The starting design is a nanobody (VHH) of 126 residues, and the model finds no settled way for it to sit on its target, a DUF4219 domain-containing protein from the spider Araneus ventricosus. All structures and outcomes here are computed, and none has been tested at the bench.

Target sequence: MEVNSSIPVLTQNNWNTWKRDMQVLLMHYGCWQFIIKTEPVDPDVGSTYKEKYDFQLRKDRTPTLIYTNISSELKSLISDTTDGAVAWKILKNHFEAMTREHG

Starting nanobody: QVQLVESGGGLVQPGGSLRLSCAASGSTFSDYVMGWYRQAPGKQRELVAHILSSGLAYYADSVKGRFTISRDNAKNTVYLQMNSLKPEDTAVYYCNELDFDPDSPELRIPPEESSWGQGTQVTVSS

A model of the two together, with the target as the first chain:
């Protein structure tokens, strides 16, 4: 699949737009399953080498796609994780705590 | 409620071009991922192209290099420029927002009972 342009990087001001675009990008690469963790953990015994390789490639790509599409200021939030779901949760909690109603 | 009106279809010879338009009325258009879909007689509706709110575009393999999706957020309009048309492109073309569930691993087309417009007929015939 070819990408004609990149999405804007995540900044402090574009979380809602960025998360929607990133979700679609991750779905396109077959990576969104590693954010939601509702898929089988690993390919089972009946899987071919190609299927196991593809699964691992997509699993490794997921955090990379997130990391390379956020601004350098925000990279420190997720620099210690190699798990896409953890990276996503950290960003989501960061931005959605900021949008809480002021009492 | 968002309403979608497709236009620009017609009869064209193989190798010809058409430009489809999809006008949206209602809420903030720029926050949506938009797609063009098509349905040929006797077939299921299929995704042709979609465009992210950022302007990043994706295409079905059958149309890559021939079709271009674009959006004008100021006019709440999505376009599909179709070049080098083939008889296989004959279908009713629809636009809609992409239906996806954040808890689903994959993109899905909107349900058949969703808010589809009437579509615009494209016929490629000599």
């Amino acid at each position: 699949m070819e990408v004609n342009s990149s999405i804007p990087v995540l900044t402090q001001n574009n979380w809602n737009t960025w998360k929607r675009d990133m979700q679609v990008l991750l779905m396109h690469y077959g990576c969104w399953q590693f954010i939601i963790k509702t898929e089988p953990v690993d390919p089972d015994v009946g899987s071919t080498y190609k299927e196991k390789y593809d699964f691992q490639l997509r699993k490794d790509r997921t955090p990379t796609l997130i990391y390379t599409n956020i601004s350098s200021e925000l990279k420190s939030l997720i620099s210690d994780t190699t798990d896409g779901a953890v990276a996503w949760k950290i960003l989501k909690n960061h931005f959605e705590a900021m949008t809480r109603e002021h009492g | 409620q968002v309403q979608l009106v497709e236009s620009g279809g017609g009869l064209v010879q193989p190798g010809g071009s058409l430009r489809l338009s999809c006008a949206a009325s209602g809420s903030t258009f720029s926050d949506y991922v938009m797609g063009w879909y098509r349905q040929a007689p006797g077939k299921q509706r299929e995704l042709v192209a979609h465009i992210l709110s950022s302007g990043l575009a994706y295409y079905a393999d059958s149309v890559k290099g021939r079709f271009t999706i674009s959006r004008d957020n100021a006019k709440n309009t999505v376009y599909l420029q179709m070049n080098s048309l083939k008889p296989e492109d004959t279908a009713v073309y629809y636009c809609n927002e992409l239906d996806f569930d954040p808890d689903s691993p994959e993109l899905r087309i909107p349900p058949e009972e969703s808010s589809w417009g009437q579509g615009t007929q494209v016929t490629v015939s000599s």

Numbering runs sequentially along each chain and follows no antibody scheme. Each candidate is compared with the parent sequence, the best design up to that point.

The first candidate combines Leu52Pro and Ser53Tyr in CDR2, where neither original residue has contacts that can be assigned. It underperforms in silico and remains without a reliable pose. Proline restricts the backbone and tyrosine adds bulk, but either could be responsible.

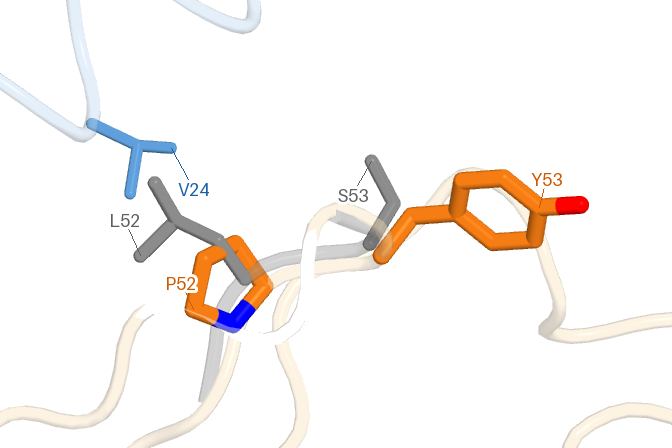
Leu52Pro and Ser53Tyr near target Val24, with the old binder laid onto the new pose, old side chains in gray, new ones in orange and target residues in blue. In every panel, a dashed line is a polar contact in that particular model; the text counts only contacts that most of the models share.

Next, Leu56Ile in CDR2 is paired with Leu107Gln in CDR3, replacing two leucines with no established partners. The candidate ranks lower. Its placement is still uncertain, so contacts cannot explain the result.

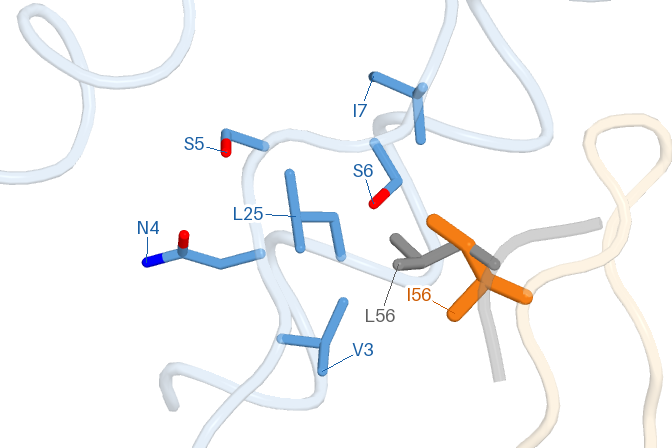
Leu56Ile with target residues Val3 through Ile7 and Leu25.

Leu52His changes the CDR2 leucine alone, again with no known contacts to go on. By the model, this candidate is less likely to bind. No clear pose emerges, though a polar ring may be a poor substitute for leucine's flexible, nonpolar shape.

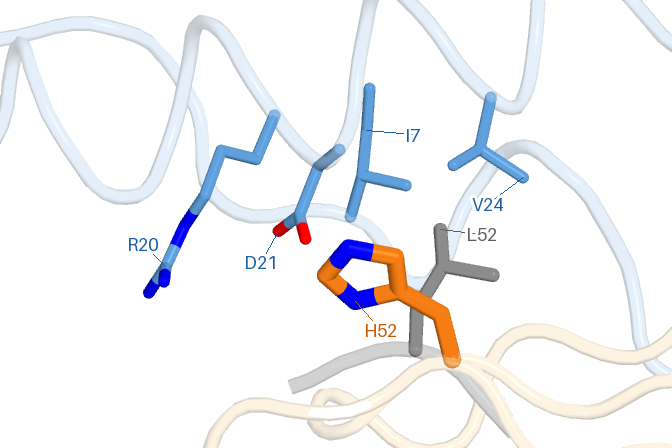
Leu52His with target Ile7, Arg20, Asp21 and Val24.

Ser54Lys lengthens another CDR2 residue without a defined partner and adds a positive charge. The candidate outperforms the start in silico and becomes the parent sequence. The nanobody now takes up a definite position, with Lys54 against target Pro8. Lysine's hydrocarbon stem plausibly suits the proline ring, and its charge may be welcome near target Asp21, although no salt bridge is seen.

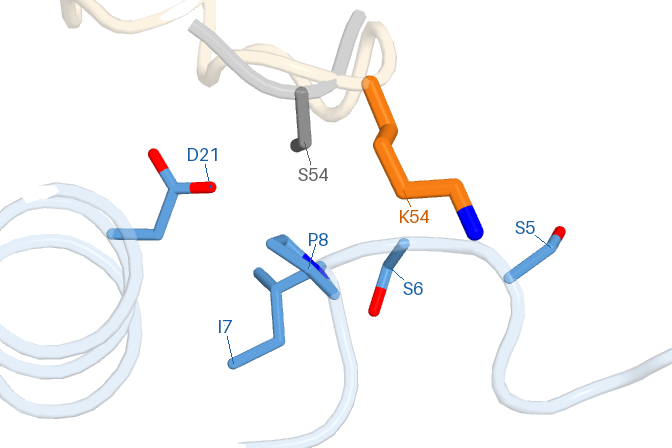
Ser54Lys with target Ser5, Ser6, Ile7, Pro8 and Asp21.

In CDR1, Tyr32Asp replaces a ring that rests against target Arg20. The candidate ranks far lower, and the pose is no longer dependable. An acid might seem a natural partner for arginine, but the broad aromatic surface probably offers packing that a short carboxylate cannot.

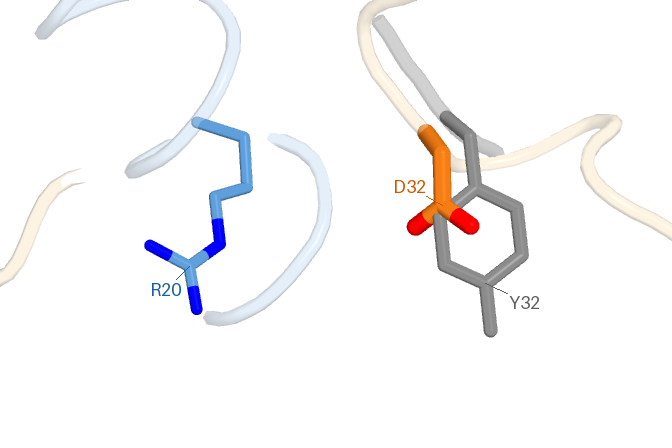
Tyr32Asp beside target Arg20.

Lys54Asp reverses the charge of the binder residue lying on target Pro8. The modelled interaction gets much weaker, and the nanobody loses its defined placement. Aspartate lacks the long stem and may be repelled by target Asp21, which would fit with lysine also doing better than the short, neutral serine.

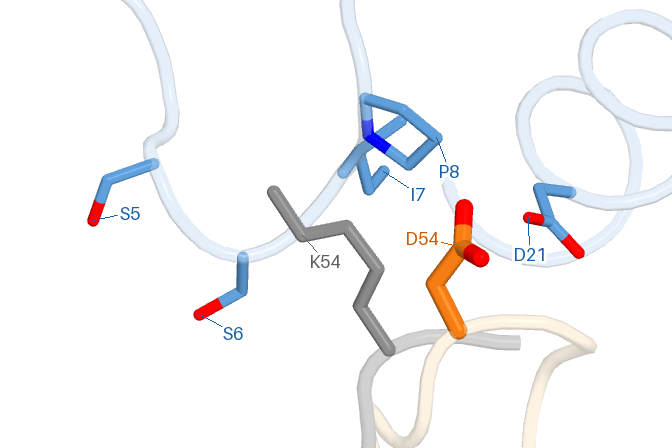
Lys54Asp with target Ser5, Ser6, Ile7, Pro8 and Asp21.

Val33Leu enlarges a CDR1 side chain nestled among target Arg20, Asp21 and Val24. This candidate underperforms in silico, with no trustworthy pose. The space against the helix may fit valine closely and leave no room for an extra carbon.

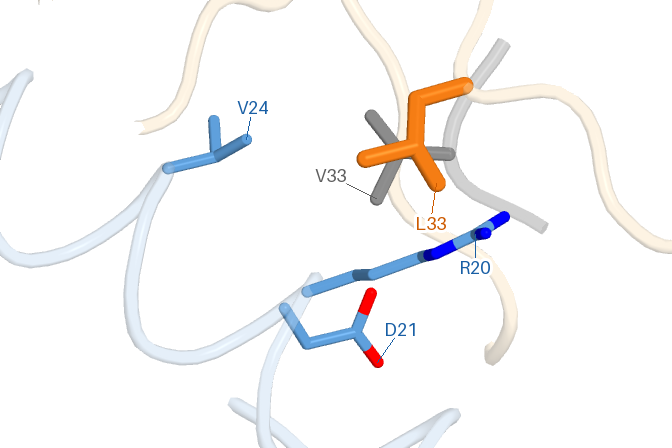
Val33Leu with target Arg20, Asp21 and Val24.

Tyr32Glu comes together with Ser104Arg in CDR3. In the parent sequence, the tyrosine lies against target Arg20 and the serine makes a backbone hydrogen bond to target Trp32. The pair ranks far lower, and the pose becomes uncertain. Losing the ring is the likelier cause, given the aspartate result, but this candidate cannot separate the two mutations.

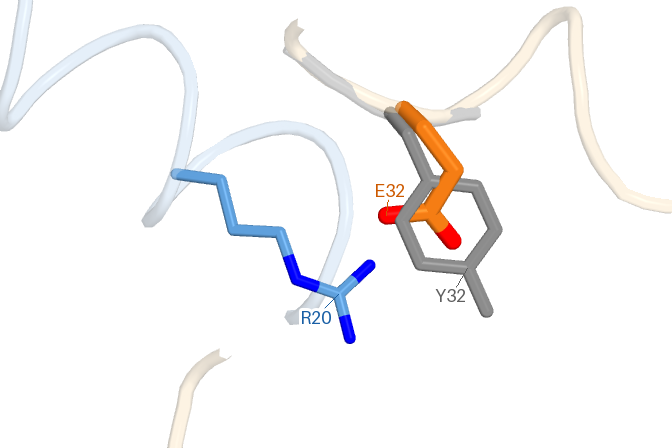
Tyr32Glu beside target Arg20, with the variant laid onto the earlier design's pose.

Tyr58Phe removes the hydroxyl from a CDR2 ring that contacts target His28. The modelled interaction gets much stronger, and the mutation joins Lys54 in the parent sequence. Phe58 keeps His28 and also reaches target Leu25. A wholly nonpolar ring probably settles more easily against that leucine, with no hydroxyl needing water or a hydrogen-bond partner.

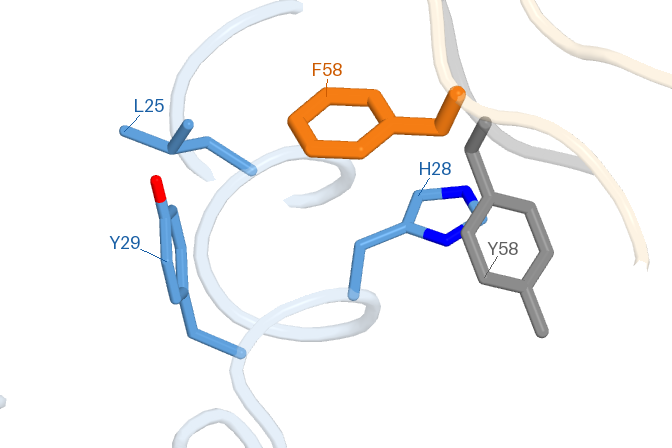
Tyr58Phe with target Leu25, His28 and Tyr29.

Pro105Asp alters a CDR3 residue that only grazes target Trp32 and Ile36. The ranking is essentially unchanged, so proline stays. Asp105 touches target Lys92 and forms a salt bridge with it, while binder Val33 picks up contact with target Asp21. The new acid also lies close to target Glu96, and that repulsion may cancel the benefit.

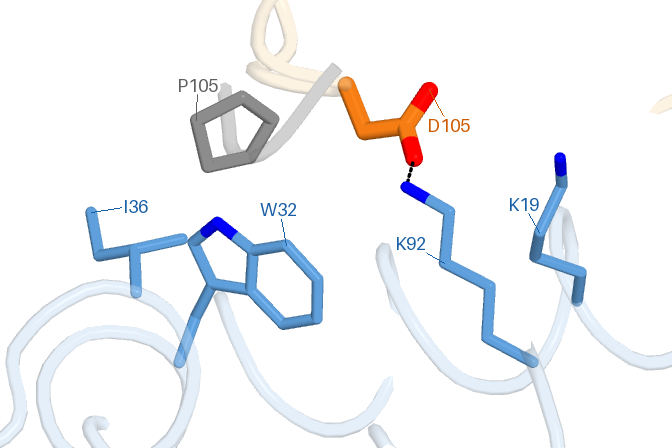
Pro105Asp with target Lys19, Trp32, Ile36 and Lys92.

Ser53Asn and Leu56Ile change CDR2 together. Ser53 hydrogen-bonds to target Asp21 through both backbone and side chain, while Leu56 brushes target Ile7 and Leu25. By the model, the candidate is much less likely to bind, and its pose is unresolved. Asparagine may be too long to preserve the serine's bonds, or isoleucine's branching may disturb the loop; neither is tested alone.

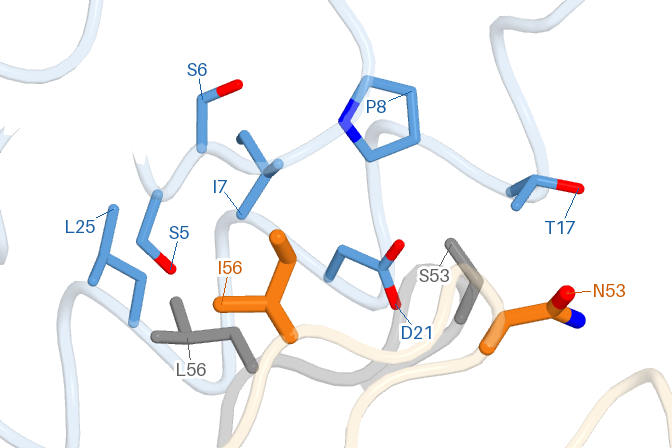
Ser53Asn and Leu56Ile with target Ser5 through Pro8, Thr17, Asp21 and Leu25.

Arg108Val removes a charge from a CDR3 position with no consistent target contact. The candidate performs about as well in silico, and the parent sequence is kept. Valine finds no lasting partner either, suggesting that this position lies outside the interface.

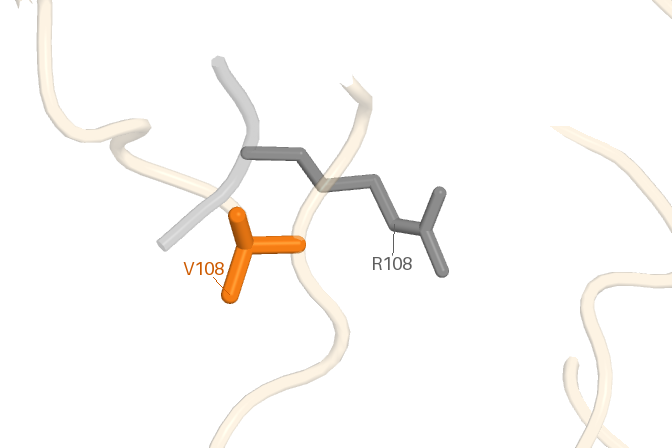
Arg108Val, with the old binder laid onto the new pose and no target residue close enough to draw.

Ser104Arg is now combined with Glu106Ser. In the current parent sequence, these CDR3 residues just skim target Gln23 and Trp32, respectively. The candidate ranks higher, and both mutations are carried forward. Arg104 lies against target Met27, which Ser106 touches lightly; binder Leu107 gains contact with target His28, and binder Val33 with target Asp21. The loop seems to seat better along the helix, perhaps through arginine's long stem or the removal of an acid, but the credit belongs to the pair.

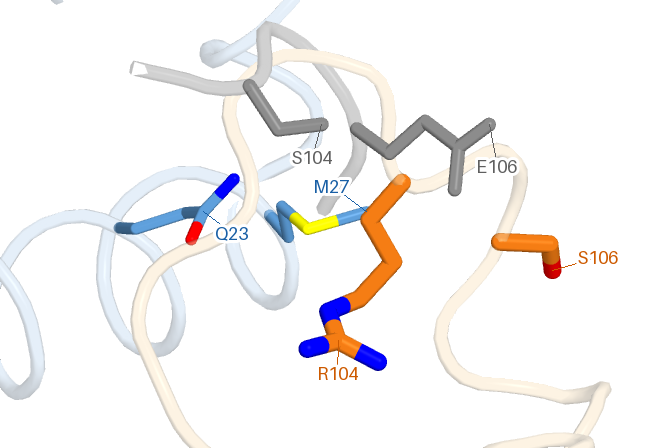
Ser104Arg and Glu106Ser with target Gln23 and Met27, the old binder laid onto the new pose.

Leu107Phe puts a ring in place of the CDR3 leucine that leans on target Met27 and His28. The candidate ranks about level and is not adopted. Phe107 holds no steady contact with the target, so the leucine's packing may contribute only modestly.

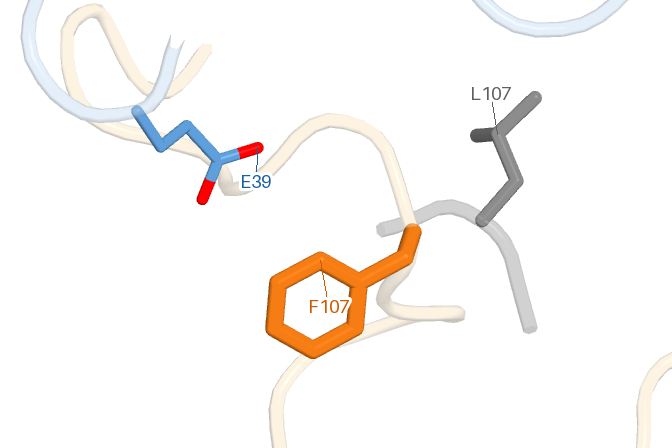
Leu107Phe with target Glu39, the old binder laid onto the new pose.

Ser106Arg introduces a long, basic side chain where serine makes glancing contact with target Met27. The candidate underperforms by a wide margin in silico. Arg106 makes the same faint contact, so the contacts do not explain the drop. Extra bulk or positive charge between binder Arg104 and Arg108 could unsettle the loop.

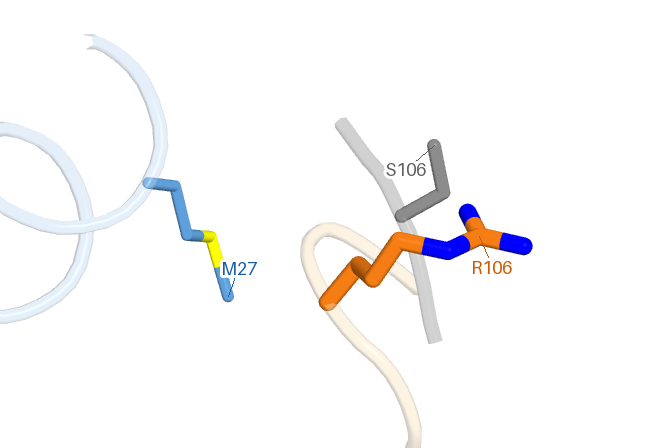
Ser106Arg beside target Met27.

Leu52Ile shifts the branch point of a CDR2 side chain now surrounded by target Pro8, Asp21, Val24 and Leu25. The modelled interaction gets weaker, and leucine is retained. Ile52 keeps the other contacts but misses Leu25; binder Val33 also loses target Asp21, and binder Phe58 loses target Tyr29. Leucine's exact shape appears to help seat its neighbors, consistent with the lower ranks of the histidine and proline candidates.

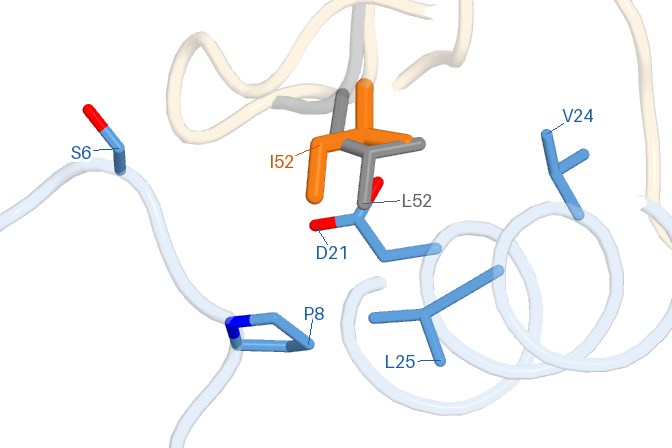
Leu52Ile with target Ser6, Pro8, Asp21, Val24 and Leu25.

The best design overall carries Ser54Lys, Tyr58Phe, Ser104Arg and Glu106Ser. It ranks far higher than the start, and its interface is predicted with moderate confidence.

Final nanobody: QVQLVESGGGLVQPGGSLRLSCAASGSTFSDYVMGWYRQAPGKQRELVAHILSKGLAFYADSVKGRFTISRDNAKNTVYLQMNSLKPEDTAVYYCNELDFDPDRPSLRIPPEESSWGQGTQVTVSS

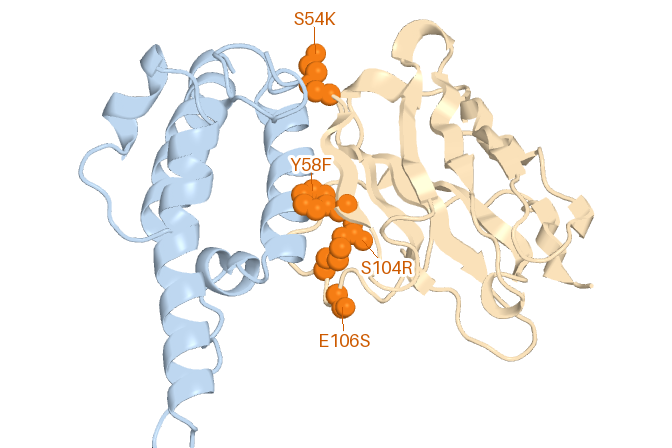
The whole final complex, with the target in pale blue, the binder in pale orange and side chains that differ from the start as orange spheres.

The predictions favor a binder that covers the target's helical surface from Lys19 to Tyr29, together with Trp32 and the loop around Ser6 and Pro8. Closely fitted nonpolar side chains carry the center: binder Leu52 on target Pro8, Asp21, Val24 and Leu25, a compact Val33 beside it, and Phe58 on target Leu25, His28 and Tyr29. Position 54 does best with the long, basic lysine, which ends up against target Ser6, and position 32 with an aromatic ring on target Arg20.

Polar contacts surround this core. Binder Ser53 hydrogen-bonds to target Asp21, and the backbone of Leu56 pairs with that of target Ser6. Other binder residues look worth preserving, though they are never varied: Asp31 and Asp99 engage target Arg20, His50 bonds to target His28, and Asp101 and Pro102 make backbone hydrogen bonds to target Gln23 and Trp32. Binder Phe100 sits among target Lys19, Gln23, Trp32 and Trp88.

Near target Met27, the predictions favor binder Arg104 paired with a small Ser106, while positions 105, 107 and 108 tolerate the substitutions tried without benefit. They argue against acids at binder positions 32 and 54, leucine at 33, arginine at 106, changing 53 and 56 together, and even conservative reshaping of Leu52.